# Engineering an antibody Fv against a helix-turn-helix protein

The target was a helix-turn-helix domain-containing protein from Desulfovibrionaceae.

Target sequence: MSNSLEKIGSKIRKVRTSNNLSQQRMAELAGISYKYLGEIERGQVNLSVEILLKISNALHVDPSEILAKENTEQDNLFRAKFLLSELSEQDIKRAIDLLEVLKKHS

Starting Fv, numbered sequentially along each chain: VH: QVQLQESGPGLVKPSQTLSLTCSFSGFKFNNYDIAIGWIRQPSGKGLEWLAHILYDDETDYNPSLKSRLTISKDTSKNQVSLKITSVTAADTAVYFCARLFIPLNLFPSWGQGTLVTVSS VL: DIQMTQSTSSLSASVGDRVTITCRASQSDDIKVNWYQQKPGKAVKLLIYWNEYLLSGVPSRFSGSGSGTDYTLTISSLQQEDFATYFCQQADSIPLTFGQGTKLEIK

Co-folded model of the target and the binder:
Amino acid sequence: MSNSLEKIGSKIRKVRTSNNLSQQRMAELAGISYKYLGEIERGQVNLSVEILLKISNALHVDPSEILAKENTEQDNLFRAKFLLSELSEQDIKRAIDLLEVLKKHS
Amino acid sequence: QVQLQESGPGLVKPSQTLSLTCSFSGFKFNNYDIAIGWIRQPSGKGLEWLAHILYDDETDYNPSLKSRLTISKDTSKNQVSLKITSVTAADTAVYFCARLFIPLNLFPSWGQGTLVTVSS
Amino acid sequence: DIQMTQSTSSLSASVGDRVTITCRASQSDDIKVNWYQQKPGKAVKLLIYWNEYLLSGVPSRFSGSGSGTDYTLTISSLQQEDFATYFCQQADSIPLTFGQGTKLEIK
């Protein structure tokens, strides 16, 4: 049971940081306190459905994406972000060229 | 080249405060995907995550130790520091500084570690 | 909290052997597990992330798999430089937790 709150909180943090949002800015967008958001992300509080909806709206995601045990599309985006973060600036340029080739043929 | 290097006191007496410093280079510490954190390893035991800090001072602490831990940073020096108050023999460990990539919750880069012994 | 258990603390093997190191999670739902290599006097090295993905520059003899409670790191043909301690780490939630480590020693 406590593991479920920890996983939900960790998912909220991962989506928030991927959107380049501070805890303070995210709390403002969701209409909750900065301290309360921190507790939610650490799994220290049992957040209400109302609060989950406020957070989901602020992140522009469906609440099911936060509650889901598996989300392959989101996981692939996180993995892509990691791979790009490990590249040199020259290799980032190469990666952009490859993405443009893929886009051309889509 | 990503580098992290720990420095610490080597020996600390019980009840004192343990202070550690991590000096890092070779990556940008300027976005919410990256944290600098501390992990420790008591002799013959596993690894224990202690805390991490982001560039805007957002922090997380291991809840089992939170009351004794303080993590802070000095961005101008590319340094992150950890303090552990009221140490006991149980705090004897090798202490590692590491870079955390938050979206995947993984540590892609680690320091070599520094041994801290708590002894009278 | 999710606990990770590596029940085998040490394992003896010879160069060329196939070695499997196991890690057990305290929950039955699938999780993401990372694997690290530790050698004395050297920085800990990330090998495998999210169960199966090999980090760039890590030899292809390393692989990972698992689901549910059971996760494994496999070295298909052990090399001299592979004698080290290996740790699993769950990546699902804070607090981030590690296994106790499995030391791979020369037989």
């Amino acid at each position: 049971m406590s593991n479920s709150l920890e996983k939900i909180g960790s998912k909220i943090r991962k989506v928030r940081t991927s959107n380049n949002l501070s805890q303070q800015r995210m709390a403002e967008l969701a209409g909750i306190s900065y301290k309360y958001l921190g507790e939610i992300e650490r799994g220290q509080v049992n957040l209400s459905v109302e609060i989950l909806l406020k957070i989901s709206n602020a992140l522009h995601v469906d609440p099911s994406e936060i509650l889901a045990k598996e989300n392959t599309e989101q996981d692939n985006l996180f993995r892509a972000k990691f791979l790009l973060s490990e590249l040199s600036e020259q290799d980032i340029k190469r990666a952009i060229d490859l993405l443009e080739v893929l886009k051309k043929h889509s | 080249q990503v580098q992290l290097q720990e420095s610490g006191p080597g020996l600390v007496k019980p009840s004192q405060t343990l202070s550690l410093t991590c000096s890092f280079s070779g990556f940008k510490f300027n976005n919410y995907d990256i944290a600098i954190g501390w992990i420790r390893q008591p002799s013959g035991k596993g690894l224990e995550w202690l805390a991490h800090i982001l560039y805007d001072d957002e922090t997380d602490y291991n809840p089992s130790l939170k009351s004794r831990l303080t993590i802070s940073k000095d961005t101008s020096k590319n340094q992150v520091s950890l303090k552990i108050t009221s140490v006991t023999a149980a705090d004897t460990a090798v202490y590692f500084c590491a870079r955390l990539f938050i979206p995947l919750n993984l540590f892609p880069s680690w320091g070599q570690g520094t041994l801290v012994t708590v002894s009278s | 909290d999710i606990q990770m258990t590596q029940s085998t603390s040490s394992l003896s093997a010879s160069v060329g052997d196939r070695v499997t190191i196991t890690c057990r999670a305290s929950q039955s739902d699938d999780i993401k597990v990372n694997w690290y290599q530790q050698k004395p006097g050297k920085a800990v090295k990330l090998l495998i992330y999210w169960n199966e993905y090999l980090l760039s520059g890590v030899p292809s003899r390393f692989s990972g798999s698992g689901s549910g409670t059971d996760y494994t790191l496999t070295i298909s043909s052990l090399q001299q430089e592979d004698f080290a301690t290996y740790f699993c780490q769950q990546a699902d939630s804070i607090p981030l937790t590690f296994g106790q480590g499995t030391k791979l020693e020369i037989k």

All structures and effects on binding were computed predictions rather than measurements.

## Variant 1

VL received two replacements, Y to A at position 53 and D to E at position 92. Y53 had rested against target R79, while D92 had formed a salt bridge with K7 and a backbone hydrogen bond with S10.

Predicted binding was unchanged, and the starting design remained the template. A53 made no lasting contact, and E92 kept only the S10 bond. VL D29 took up a salt bridge with target K7, perhaps compensating.

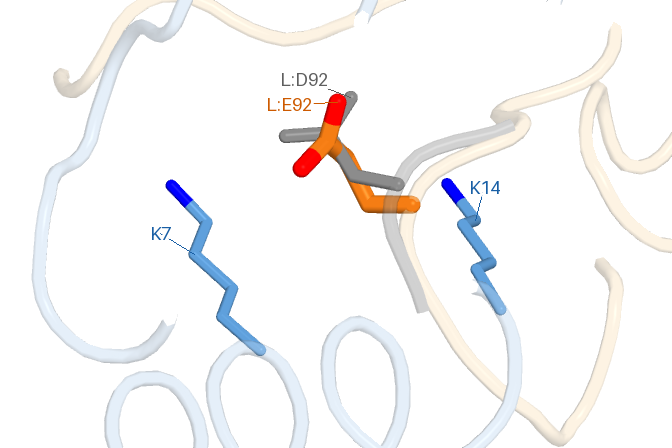
VL D to E at position 92, with the old side chain gray, the new one orange, and target K7 and K14 blue. These views use one predicted model apiece and draw its polar contacts as dashes; the text follows the consensus of the predictions, so the two can differ.

## Variant 2

N to L at VH position 105 was paired with L to M at VL position 55. N105 had grazed target K14, and L55 had lain against F82.

This variant ranked higher and became the template. L105 packed against K14, while M55 retained F82. Leucine may suit the hydrocarbon stem of lysine, although neither replacement was tested alone.

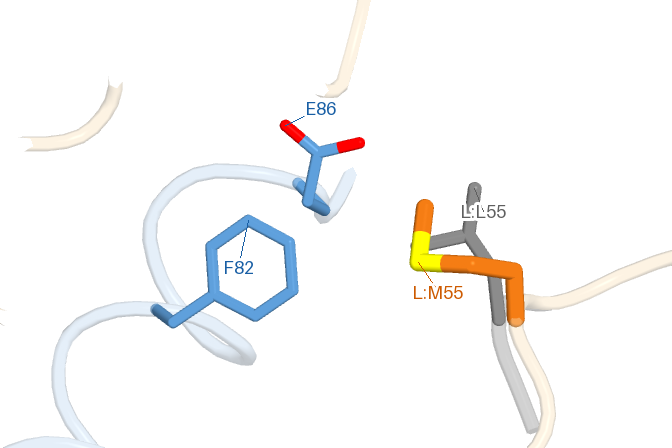
VL L to M at position 55, with target F82 and E86.

## Variant 3

VH was changed from E to D at position 58 and L to W at position 106. E58 had bridged to target R13 and R16 and touched Q23, close to E41; L106 had contacted F82.

Predicted binding fell sharply, and the pair was dropped. No reliable pose emerged. Aspartate may have been too short to reach the arginines, or tryptophan too bulky beside F82.

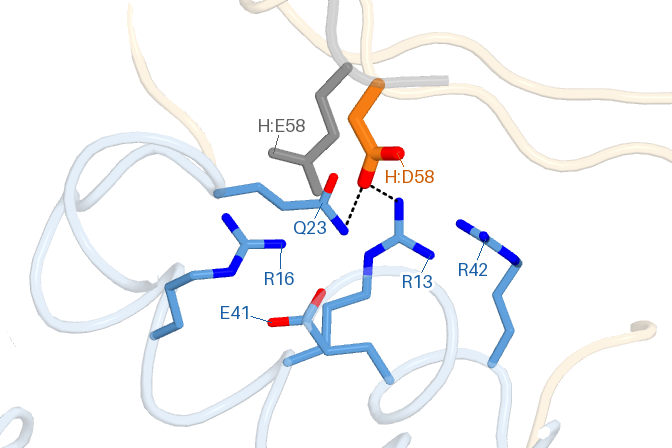
VH E to D at position 58, with target R13, R16, Q23 and E41.

## Variant 4

Two acids became amides: D to Q at VH position 60 and D to N at VL position 30. D60 had formed a salt bridge with target R13, whereas D30 had sat near the like-charged E70.

Predicted binding improved, and both replacements entered the template. Q60 lay against target R13 and R42, N30 hydrogen-bonded to E70, and VH H52 gained packing and a hydrogen bond with R13, which VL I94 released. Relief of repulsion and a better fit around R13 could each have contributed.

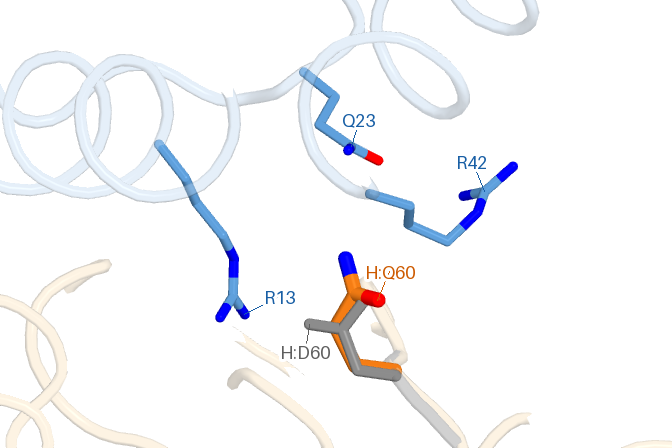
VH D to Q at position 60, with target R13, Q23 and R42.

## Variant 5

This variant combined L to Y at VH position 104 with P to L at VL position 95. L104 had nestled among target F78, R79 and F82; P95 had only brushed E6.

It ranked far below the template and was discarded, with no dependable pose. Tyrosine might have crowded the phenylalanines, or losing proline might have reshaped CDR-L3.

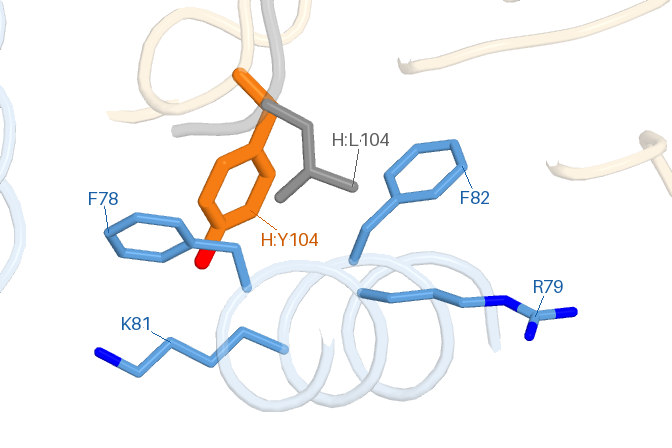
VH L to Y at position 104, with target F78, R79 and F82.

## Variant 6

The VH replacements were Y to Q at position 32 and L to F at position 104. Y32 had covered target T17, N20, L21 and S22, and L104 had met F78, R79 and F82.

Predicted binding was greatly reduced, so neither was kept. The pose was uncertain, leaving lost packing at position 32 and crowding at 104 as possible causes.

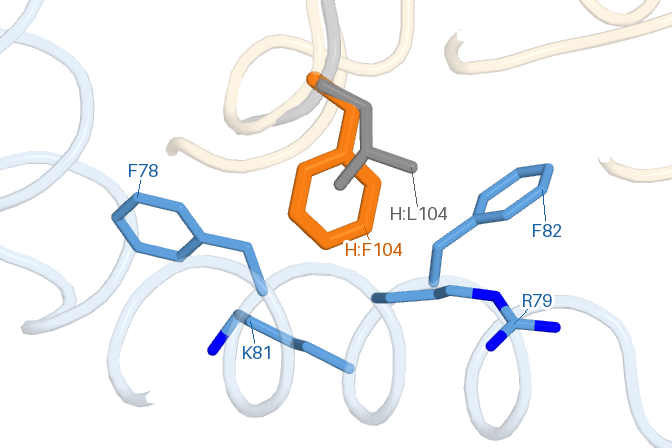
VH L to F at position 104, overlaid on the earlier pose beside target F78, R79 and F82.

## Variant 7

In VH, K to L at position 28 accompanied Y to N at position 32. K28 had made no consistent contact, while Y32 had spanned target T17 and the loop from N20 to S22.

The pair ranked much lower and was set aside. L28 remained unengaged. N32 touched T17 and made a backbone hydrogen bond with N20, but no longer covered L21 or S22. VH H52 also lost target R13, and VH Q60 lost R42. Reduced loop coverage was a plausible cause, though this pair could not establish it.

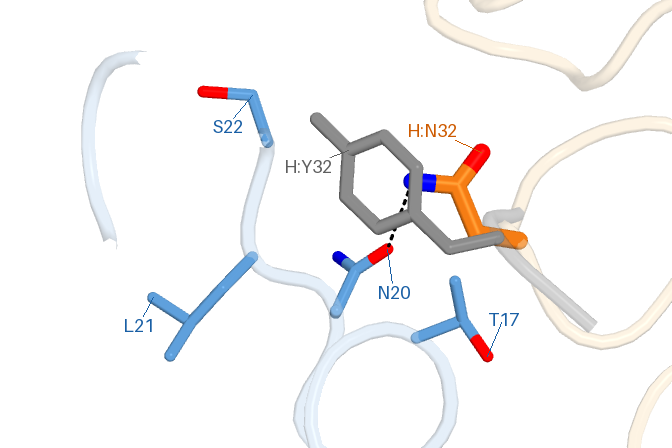
VH Y to N at position 32, with target T17, N20, L21 and S22.

## Variant 8

The sole replacement was I to L at VL position 94, which had made a backbone hydrogen bond with target S10.

The ranking held level, and the template stood. L94 preserved the bond, as might be expected for a backbone interaction, although VH H52 stopped packing against target R13.

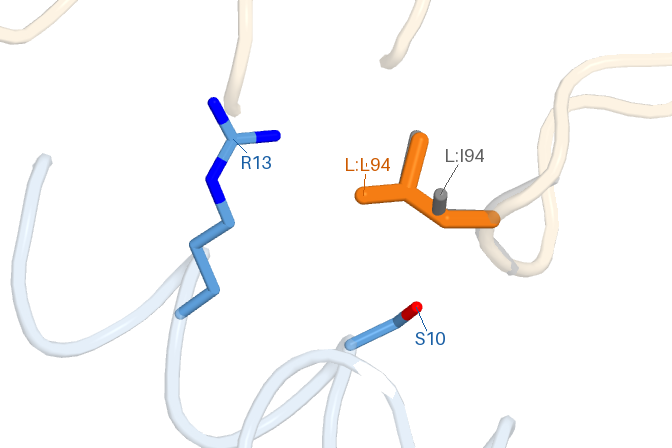
VL I to L at position 94, with target S10 and R13.

## Variant 9

Y to N at VH position 32 was next made alone, removing the ring that had lain across target T17, N20, L21 and S22.

Predicted binding dropped steeply, and the template kept its tyrosine. N32 only skimmed T17, N20 and L21, and other contacts rearranged, with VH I102 losing target R13. This replacement was therefore sufficient for a large loss, probably because a short polar side chain could not cover the loop.

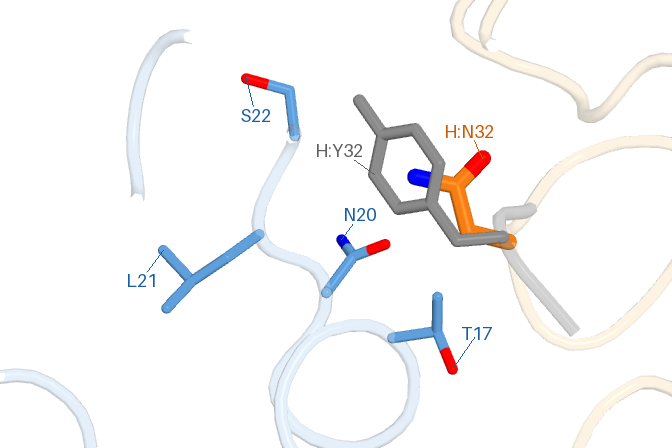
VH Y to N at position 32, beside target T17, N20, L21 and S22.

## Variant 10

VL was altered from D to L at position 29 and Y to W at position 49. D29 had formed a salt bridge with target K69. Framework residue Y49 had touched R79 and F82, hydrogen-bonding to the former.

The variant ranked far lower and was abandoned. It could not be placed with confidence; losing the charge pair or exchanging tyrosine for a larger ring without its hydroxyl might have been responsible.

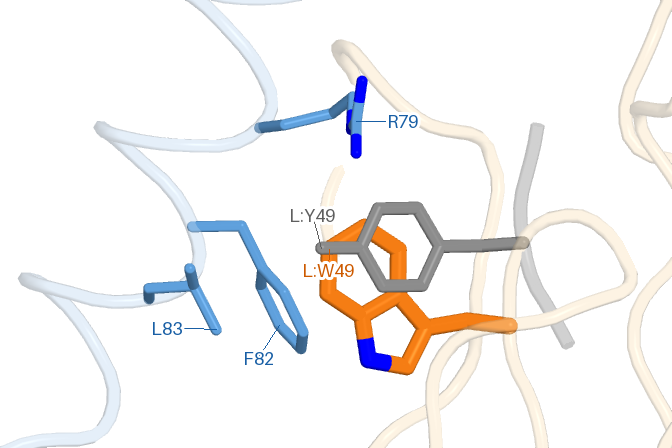
VL Y to W at position 49, with target R79, F82 and L83.

## Variant 11

N to T at VH position 31 changed a residue that had made only glancing contact with target N20.

Predicted binding was improved, and T31 joined the template. Its own contact stayed marginal, but VH Y32 gained a backbone hydrogen bond with N20 and ceded target T17 to VH D33, while VH P103 reached S18. The benefit seemed indirect, with the branched threonine perhaps adjusting CDR-H1.

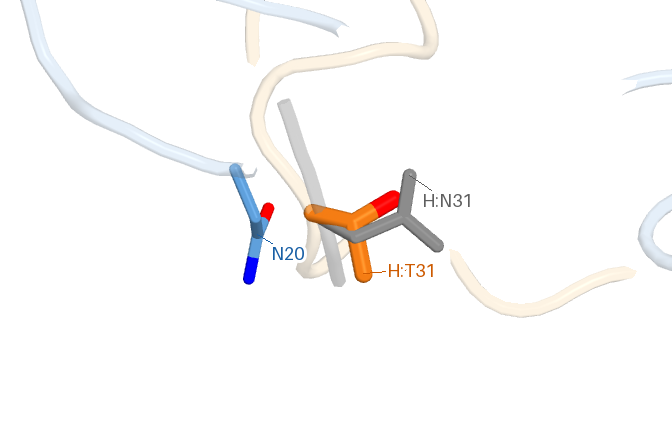
VH N to T at position 31, with target N20.

## Variant 12

VH received F to L at position 101 and P to D at position 108. F101 had contacted target K81, F82 and S85, and P108 had touched F82.

The variant ranked alongside the template and was not adopted. L101 held only F82, D108 made no stable contact, and the salt bridge from VH R99 to target E86 was among the losses. New contacts from VL K32 to target D75 and VL Y49 to R79 may have offset them.

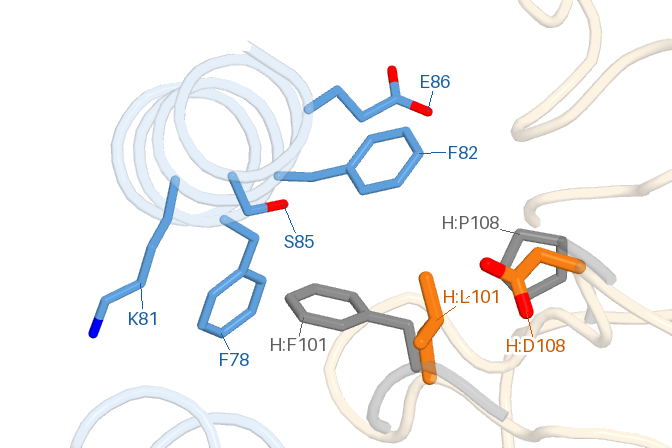
VH F to L at position 101 and P to D at position 108, with target K81, F82, S85 and E86.

## Variant 13

Q to E at VL position 27 put a charge on a residue that had hydrogen-bonded to target K7.

Predicted binding stayed about the same, so Q27 remained. E27 packed against K7 and formed a salt bridge, whose benefit may have been cancelled by the cost of drawing the charges out of water.

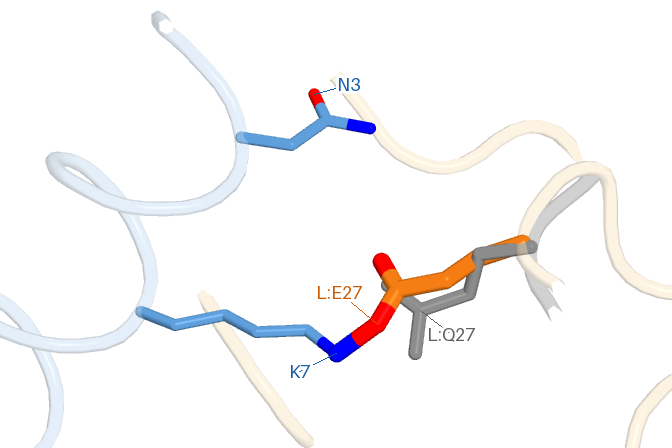
VL Q to E at position 27, with target N3 and K7.

## Variant 14

Y to L at position 32 and L to I at position 104 were combined in VH. Y32 had covered target N20, L21 and S22, with a backbone hydrogen bond to N20; L104 had touched F78, R79 and F82.

The ranking was essentially unchanged, as was the template. L32 reproduced the tyrosine's contacts and I104 kept both phenylalanines, though VH D33 lost target T17. Position 32 thus appeared to need hydrophobic bulk more than an aromatic ring.

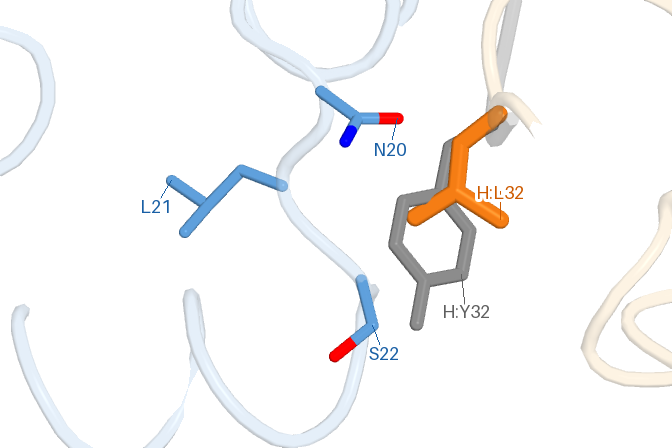
VH Y to L at position 32, with target N20, L21 and S22.

## Variant 15

The VH replacements were D to I at position 56 and F to R at position 101. D56 had lightly touched target S22, and F101 had leaned on K81, F82 and S85.

A large reduction in predicted binding excluded the pair. I56 found no steady partner. R101 retained F82, hydrogen-bonded to S85 and formed a salt bridge with E86, but the pose shifted and VH Y32 lost target L21 and S22. The new polar bonds apparently did not repay the lost packing.

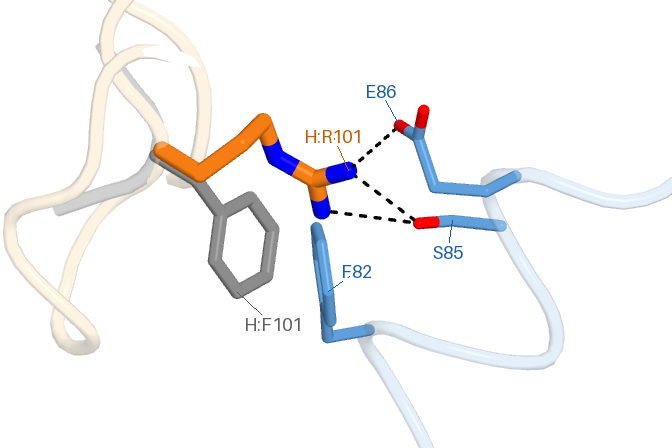
VH F to R at position 101, with the old binder overlaid on the new pose beside target F82, S85 and E86.

## Variant 16

P to A at VH position 103 accompanied D to P at VL position 92. P103 had contacted target S18 and F78, and D92 had made a backbone hydrogen bond with K14.

This variant ranked much lower and was not retained. Both new residues merely grazed the target, and VL D1 lost its backbone bond with target E6. Removing one proline and adding another may have distorted either CDR3 loop.

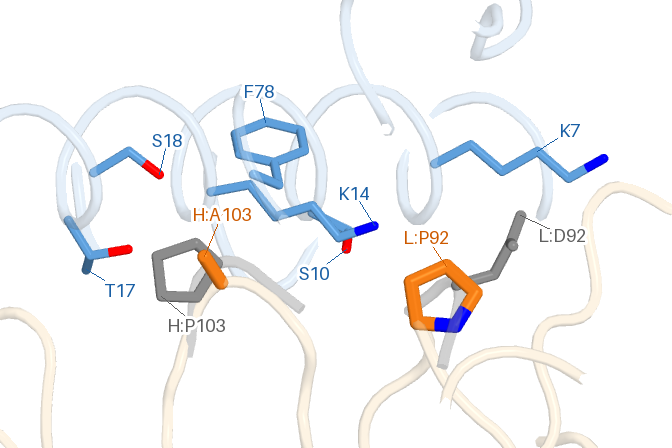
VH P to A at position 103 and VL D to P at position 92, with target S10, K14, S18 and F78.

## The final design and the target's preferences

The best design was variant 11, which ranked far above the start and had a confidently predicted interface. It carried VH T31, Q60 and L105 with VL N30 and M55.

Final sequence: VH: QVQLQESGPGLVKPSQTLSLTCSFSGFKFNTYDIAIGWIRQPSGKGLEWLAHILYDDETQYNPSLKSRLTISKDTSKNQVSLKITSVTAADTAVYFCARLFIPLLLFPSWGQGTLVTVSS VL: DIQMTQSTSSLSASVGDRVTITCRASQSDNIKVNWYQQKPGKAVKLLIYWNEYLMSGVPSRFSGSGSGTDYTLTISSLQQEDFATYFCQQADSIPLTFGQGTKLEIK

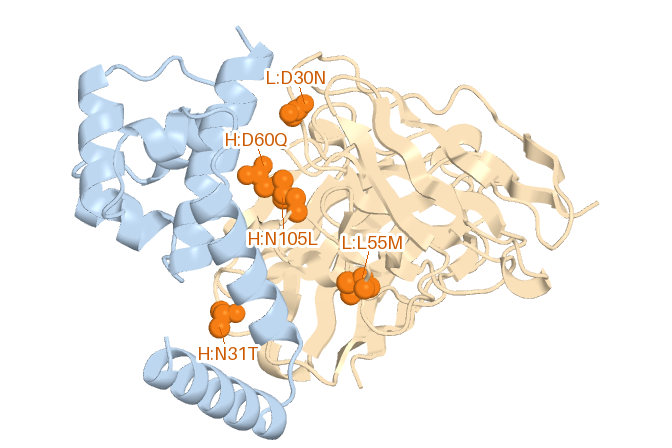
The final complex, with the target pale blue, the binder pale orange and side chains that differ from the start as orange spheres.

The predictions favored hydrophobic coverage of two target surfaces. The loop from N20 to S22 accepted tyrosine or leucine at VH 32, whereas asparagine was costly. The F78 and F82 patch was covered by CDR-H3 with VL Y49, W50 and M55; leucine or isoleucine served at VH 104, and phenylalanine or leucine at VH 101.

Around these surfaces, the favored design kept salt bridges from VH D33 to target K81, VH E58 to R13 and R16, VL D29 to K69 and VL K32 to D75. Predicted gains came with threonine at VH 31, with the amide pair at VH 60 and VL 30, and with VH L105 and VL M55 together. An extra salt bridge did not assure improvement.

The predictions argued most clearly against a small polar residue at VH 32. Aromatics at VH 104, tryptophan at VH 106 or VL 49, arginine at VH 101, shortening VH E58, removing the acid at VL 29, and proline changes at VH 103, VL 92 or VL 95 also warranted caution, although each was tested only alongside another replacement.